The target, a periplasmic heavy metal sensor from an Acidobacteriota bacterium, has the sequence: MRWHAAALLGFLVFLASGPVDAANQNGQRHGWWLSDEVRAHVELTDDQSARLDRIYKRALPKLRDSMRRLNAEEHTLSQLVADMGVEEIDVTRQVDRVEAVRSELSKTRLLMVFRMYRVLEPDQRDALDQWRNRDSSSQHSDRRRSRQR

The starting design is a 93-residue minibinder: MSEEEERLLELYRKFKKIYRKFIKSKGSPEYLEEAKKIKDDFLEAKKKVEKTNPEFVEEILEQLYGDQTYYLADPGFDEDKLLEIYRIVFPPE

Modelled complex:
Amino acid sequence: MRWHAAALLGFLVFLASGPVDAANQNGQRHGWWLSDEVRAHVELTDDQSARLDRIYKRALPKLRDSMRRLNAEEHTLSQLVADMGVEEIDVTRQVDRVEAVRSELSKTRLLMVFRMYRVLEPDQRDALDQWRNRDSSSQHSDRRRSRQR
Amino acid sequence: MSEEEERLLELYRKFKKIYRKFIKSKGSPEYLEEAKKIKDDFLEAKKKVEKTNPEFVEEILEQLYGDQTYYLADPGFDEDKLLEIYRIVFPPE
Repeated sequence: MRWHAAALLGFLVFLASGPVDAANQNGQRHGWWLSDEVRAHVELTDDQSARLDRIYKRALPKLRDSMRRLNAEEHTLSQLVADMGVEEIDVTRQVDRVEAVRSELSKTRLLMVFRMYRVLEPDQRDALDQWRNRDSSSQHSDRRRSRQR
Repeated sequence: MSEEEERLLELYRKFKKIYRKFIKSKGSPEYLEEAKKIKDDFLEAKKKVEKTNPEFVEEILEQLYGDQTYYLADPGFDEDKLLEIYRIVFPPE
């Protein structure tokens, strides 16, 4: 009894002061709708940024579930393919399961992005696309193609 | 904080840095190779800490997972590329 009480108290004190607090403080994620640089370039209003964040947060549970399930179904398929004793129908049914979950994930992501883009005005969408392309060499390639034509 | 927890936190910070470089480069494969190099060390450290402090492990995985879903919200990033690094960070059970 006394051993358990002392261990629990030491454990709780250690955890309360530890890296969980540091990770939370330094774990701020960057969505493009929260980046000061992108917000200035796109000219997002505070209301638009808040709406984008809500759309993202509503999609999270399904994105997380789909990603986890896809990983598990792909692992199951890998195990079936390695087993020379399974029937071909078992393999093809597992492929169907993998592709069904992949489709779920892709639809969830597409709908999330579609809903986000509908928050933006057309010129804001163009500005976001320009911002994204500024960080790649494809912007130089686009200039060369324009010149060639 | 225990030595095992400090090791896990160090590897978490390495993953986070590699992940940011992977995203900024739009999926350059060199960063997948960097992630693979630390994957086994991360999984070993995770197992050790999981025995004594599973809540800490869950928080770290939550932060890594959140990075993945944030970038899925950017249509400029290739879904298949994001899934490639996800599989390294979150290998199947």

The site is mostly helical. It combines nonpolar and aromatic target residues, including W32, W33, Y56, M67, L70 and M112, with the arginines R64, R102, R109 and R132 and the acidic E74. The binder meets it mainly through helices 3 and 4 and the loop between them. All structures and binding effects described here are predicted by computation rather than measured.

The first mutant, Q68M, is computed to be neutral relative to the starting design. The helix 3 glutamine rests against target M67, whereas methionine finds no steady partner, suggesting that this contact matters little. The swap is not kept.

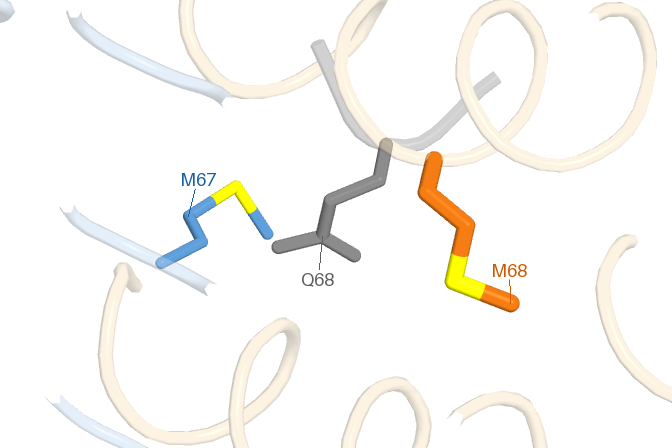
Q68M beside target M67, with the old side chain in gray, the new one in orange and the target in blue. Each close-up shows one of several predicted models, with close polar atoms joined by dashes; some don't hold up in repeat predictions, and the text doesn't count them.

N53W/L64W/P75V/P91Y is computed to be strongly unfavorable. No reliable binding arrangement is predicted. Of the replaced residues, only P75 has substantial contacts, fitting against target V113, Y117 and R132 from the loop after helix 3. Losing its rigid ring may loosen that loop, although the three new aromatic side chains could also be responsible.

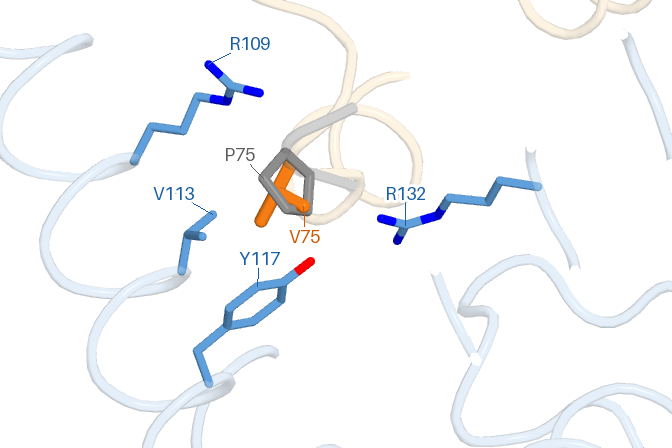
P75V with target R109, V113, Y117 and R132.

For E59L/L72Q/R87D, the computed effect is also strongly unfavorable. The mutant cannot be placed on the target with confidence. In the starting design, binder E59 touches target V20, binder L72 lies against target M67 and R109, and binder R87 forms a salt bridge with target E74. Glutamine may suit the leucine's surroundings poorly, and aspartate may repel the target glutamate, but these effects cannot be separated.

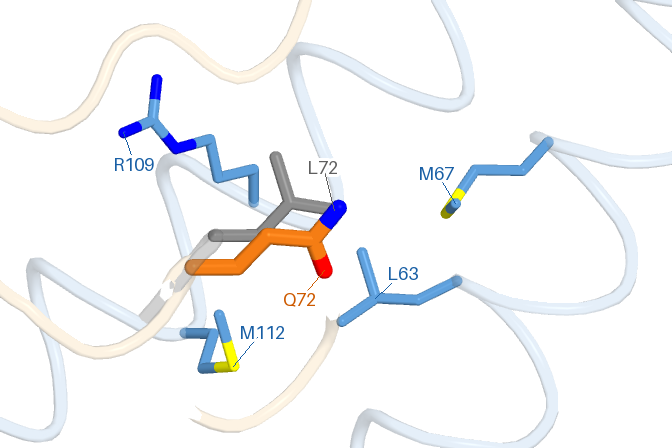
L72Q, laid onto the earlier design's pose, with target L63, M67, R109 and M112.

N53D is computed to make little difference. Neither side chain at this binder loop position holds a steady contact with the target, and the starting design is retained.

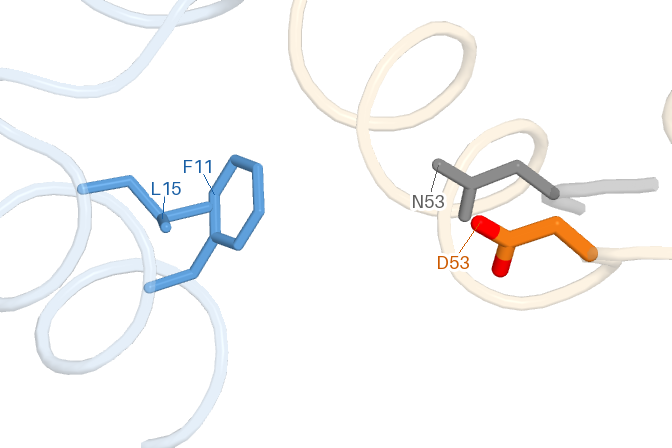
N53D with target F11 and L15.

Y70F likewise comes out neutral in the computation. Phenylalanine on helix 3 preserves the tyrosine's packing against target R29, H30, G31 and Y56 and the backbone hydrogen bond to Y56, while also reaching target W33. The hydroxyl appears dispensable, but the swap is not adopted.

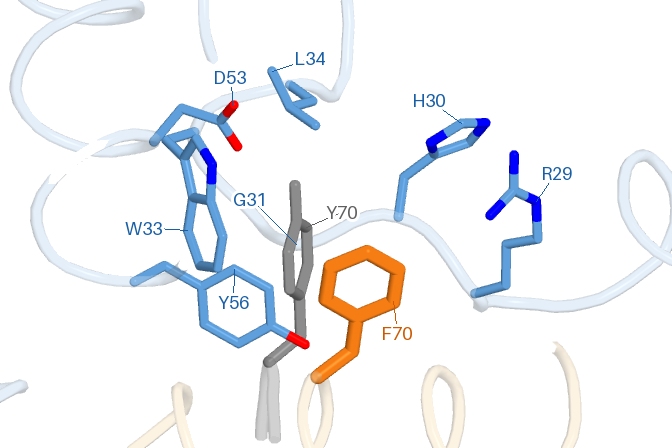
Y70F among target R29, H30, G31, W33 and Y56.

Q63A is computed to be favorable. The helix 3 glutamine hydrogen-bonds to target R29, whereas alanine only grazes target N24, and binder Y70 also loses contact with R29. These losses do not explain the gain, though alanine's preference for helices may contribute. This mutant becomes the best design so far.

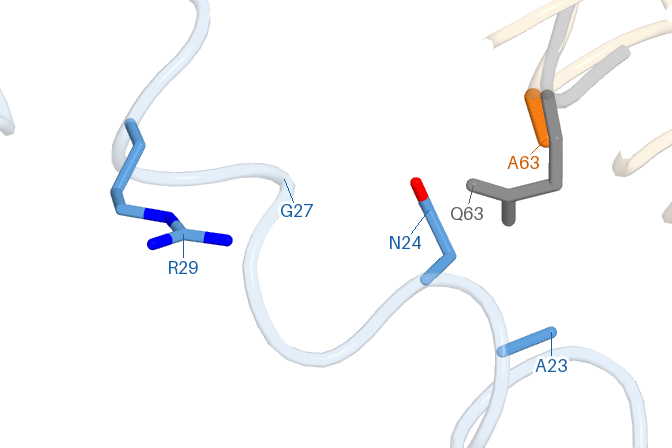
Q63A near target A23, N24, G27 and R29.

Added to that design, G66D/Q68R/D74N is computed to be strongly unfavorable. No dependable complex emerges. Binder D74 had rested against target W32 and paired with target R132, a salt bridge that neutral asparagine cannot make. On helix 3, aspartate adds bulk and charge near target Y56, and arginine brings a charge near target M67. Any of these could contribute.

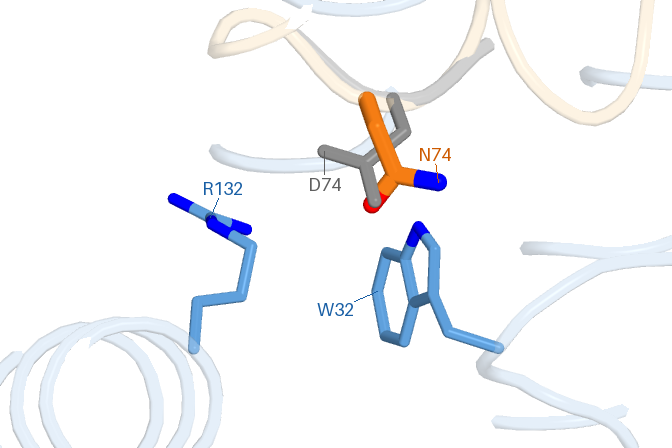
D74N with target W32 and R132.

The computed effect of K16R/Y65M/Y71S is favorable. On helix 1, arginine hydrogen-bonds to target H30 where lysine had bonded to target N24. On helix 3, methionine maintains the tyrosine's contact with target R64, and position 71 remains at the fringe of target R109. The contacts single out no cause, and all three swaps are carried forward.

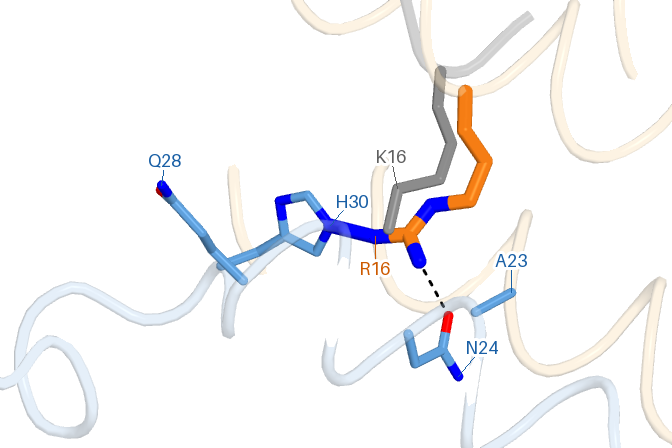
K16R with target A23, N24, Q28 and H30.

Q68M/Y70E/Y86R/I88V is computed to be favorable as well. On helix 4, R86 retains the tyrosine's contact with target M67, reaches target L70, hydrogen-bonds to target N71 and forms a salt bridge with target E74. Arginine plausibly suits this patch because its hydrocarbon stem can cover nonpolar residues while its charged tip meets polar ones. Binder E70 trades aromatic packing against target W33 and Y56 for hydrogen bonds to the backbone of target H30 and G31. Binder M68 only brushes target M67, and V88 has no steady target contact. All four swaps enter the best design so far, their separate contributions unresolved.

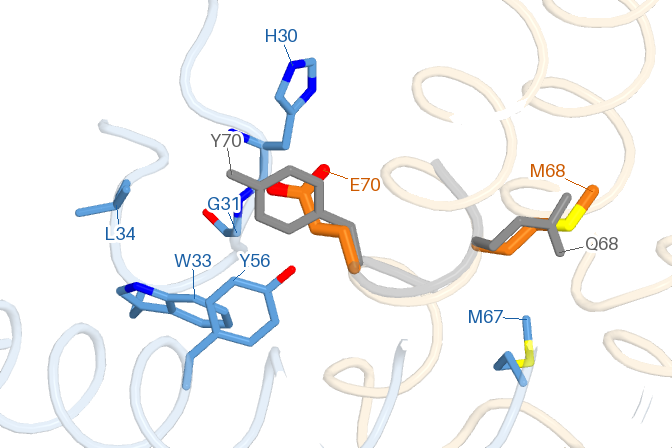
Y70E and Q68M with target H30, G31, W33, Y56 and M67.

K26E/L72E/E93S is computed to be strongly unfavorable. Its placement on the target is uncertain. Beforehand, the binder's loop residue K26 bonds to the backbone of target R132, L72 lies along target R109, and the terminal E93 makes only glancing contact. As with the earlier glutamine, a polar side chain at position 72 may fit poorly, though neither swap is tested alone.

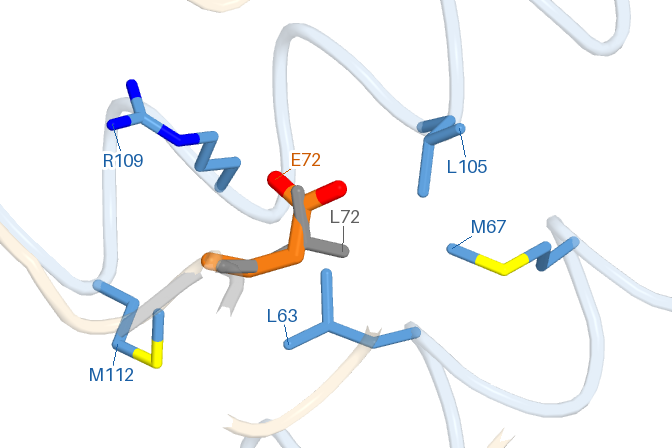
L72E with target L63, M67, L105, R109 and M112.

Computation also finds R20E/F56Y/R86L strongly unfavorable. Leucine at binder position 86 still touches target M67 but gives up the arginine's interactions with target L70, N71 and E74. Binder E20 scarcely reaches the target, and binder position 56 stays against target P19. The loss of the arginine is therefore the likeliest cause.

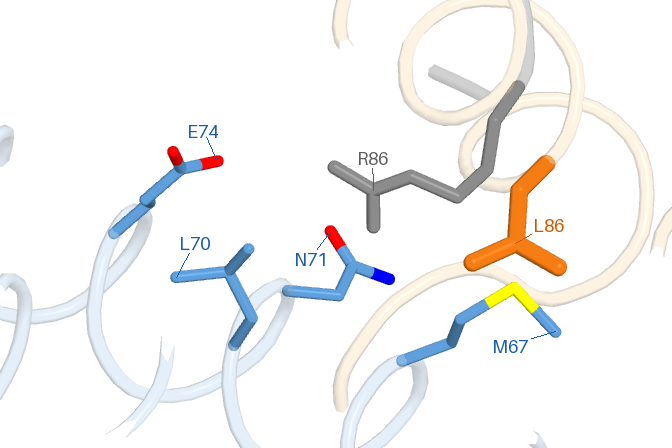
R86L with target M67, L70, N71 and E74.

The single swap A73Y is computed to be strongly unfavorable. At the end of helix 3, alanine nestles against target W33, Y56 and M112 and makes a backbone hydrogen bond to target W32. Tyrosine loses that bond and the M112 contact, and the neighboring salt bridge from binder D74 to target R132 disappears. The space seems too small for an aromatic ring.

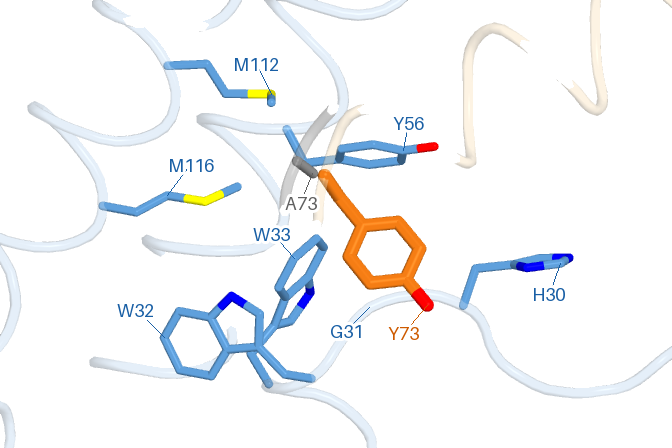
A73Y among target G31, W32, W33, Y56 and M112.

On its own, F56Y is computed to be neutral and is not kept. The helix 3 ring stays against target P19 and now also touches target V20. This tolerance suggests that the earlier R20E/F56Y/R86L penalty comes from its other swaps.

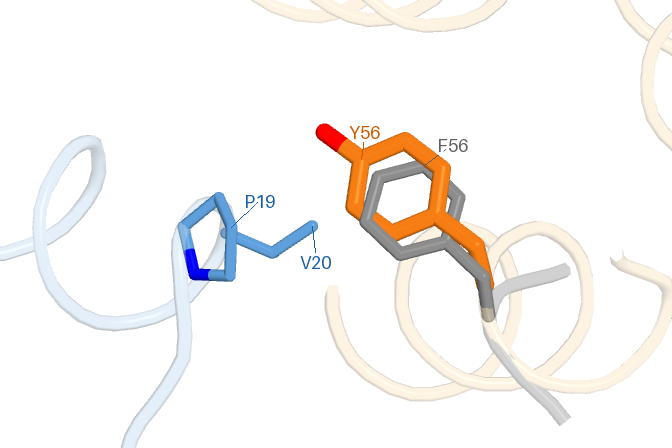
F56Y beside target P19 and V20.

R13I/E59Y/M65W has a strongly unfavorable computed effect. Binder position 13 remains against target A23. Tyrosine at 59 removes a negative charge near target D21 and bonds to the backbone of target F14, while tryptophan at 65 leaves target R64 for R68 and N71, keeping M67. However, binder L83, R86 and F90 lose packing against target L105, L70 and N71, respectively. The larger helix 3 side chains may gain their contacts at the expense of helix 4 and the loop after it.

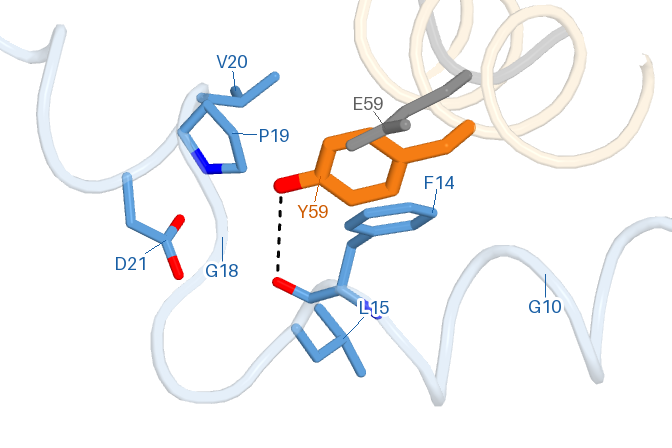
E59Y with target F14, P19, V20 and D21.

R13M/K26A/E62A/L72F is computed to be unfavorable. The binder shifts on the target. Phenylalanine at 72 keeps its hold on target R109 and adds target M67 and L105, and methionine at 13 still meets target A23. The alanines, however, remove the contacts of binder K26 with target R132 and the salt bridges from binder E62 to target R64 and R68. These losses may outweigh the added packing, or the larger ring may itself displace the binder.

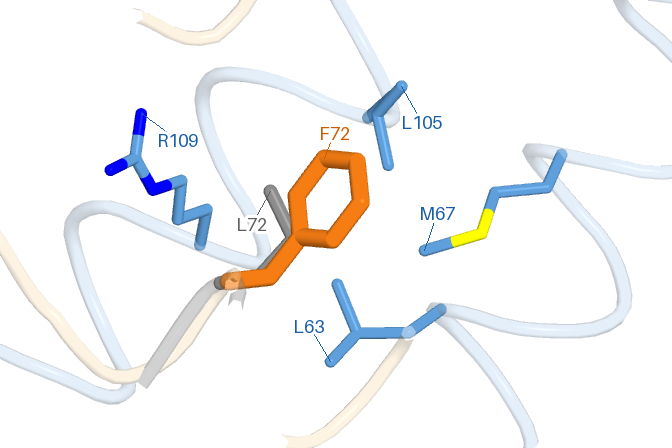
L72F with target L63, M67, L105 and R109.

The reversion R16K leaves computed binding essentially unchanged. In the best design so far, binder R16 now hydrogen-bonds to target N24, and lysine does the same. Either long, basic side chain seems adequate, and arginine stays.

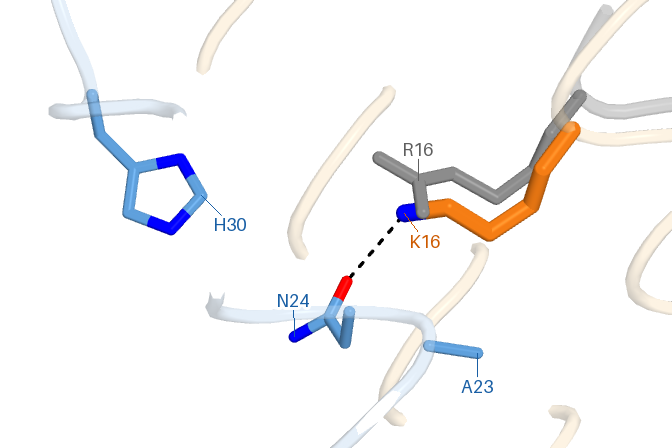
R16K with target A23, N24 and H30.

L83Y/R87P/E93D is computed to be strongly unfavorable. Tyrosine preserves the leucine's contacts with target L70, R102 and L105 and adds a hydrogen bond to target S106, while binder position 93 remains peripheral. Proline removes the salt bridge from binder R87 to target E74, and binder E79 and D80 lose theirs with target R102. Lacking a backbone amide hydrogen, proline may distort helix 4, although crowding by the tyrosine is also possible.

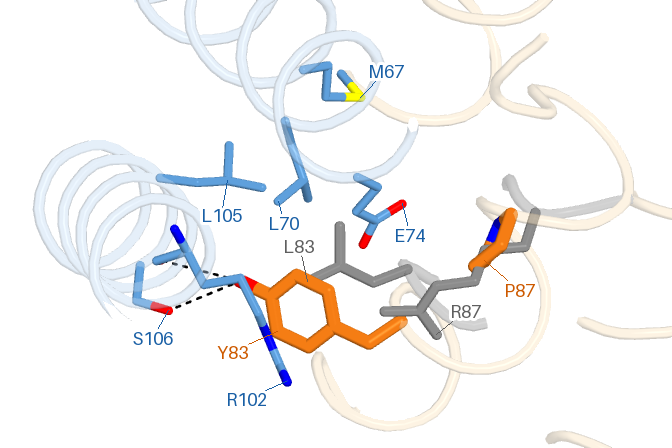
L83Y and R87P with target L70, E74, R102, L105 and S106.

Y12F/E70Y/D74I is computed to be about neutral and is not adopted. The ring at binder position 12 moves from target V20 to A23. Tyrosine at 70 regains packing against target W33 and Y56 in place of the glutamate's hydrogen bonds. Isoleucine at 74 loses the salt bridge to target R132 but keeps the backbone hydrogen bond to target R109. That salt bridge may be dispensable, or gains from the other swaps may offset its loss.

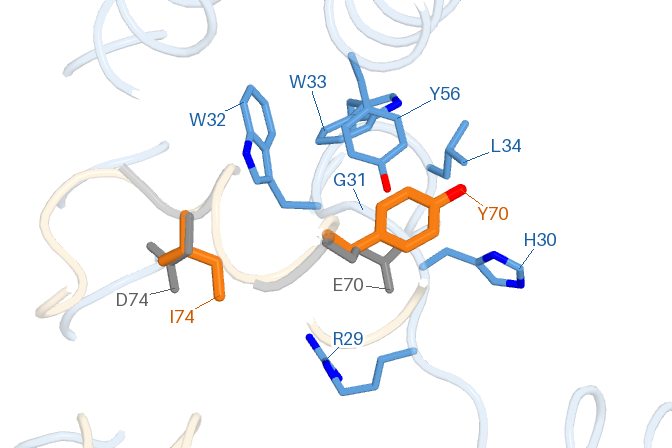
E70Y and D74I with target H30, G31, W32, W33 and Y56.

The best design overall carries K16R/Q63A/Y65M/Q68M/Y70E/Y71S/Y86R/I88V. Together these swaps are computed to be strongly favorable relative to the start, and the interface is predicted with confidence. Its sequence is: MSEEEERLLELYRKFRKIYRKFIKSKGSPEYLEEAKKIKDDFLEAKKKVEKTNPEFVEEILEALMGDMTESLADPGFDEDKLLEIRRVVFPPE

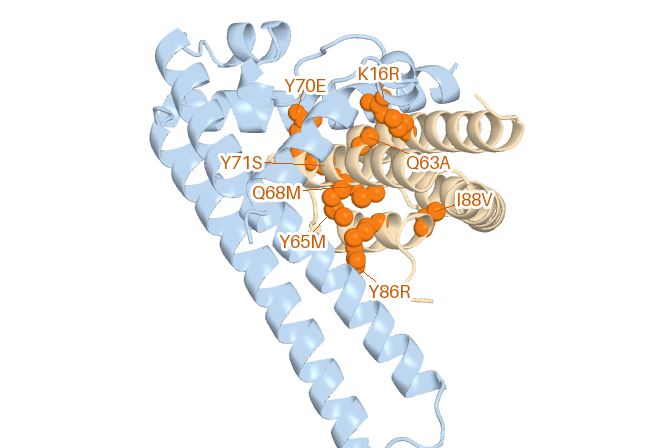
The final complex, with the target in pale blue, the binder in pale orange and the side chains that differ from the start as orange spheres.

The predictions favor a binder that fits closely at the end of helix 3 and pairs with the target's charges on either side. Binder position 73 is best kept small, with alanine against target W33, Y56 and M112. This is the clearest requirement, since it rests on a single swap. Evidence from combined swaps supports leucine at 72 against target R109, proline at 75 in the following loop, and arginines at 86 and 87 facing target E74. The modelled interface also uses acidic side chains at binder position 62, toward target R64 and R68, and at 79 and 80, toward target R102. Alanine is preferred to glutamine at binder position 63.

Other binder positions are predicted to allow a choice: lysine or arginine at 16, phenylalanine or tyrosine at 56, and either an aromatic ring or a hydrogen-bonding glutamate at 70. The predictions argue against bulk at 73 and, less directly, against polar residues at 72, leucine at 86, proline or aspartate at 87, and large aromatics at 59 and 65 together. In these models, new contacts from larger side chains tend not to pay off when the established packing and salt bridges give way around them.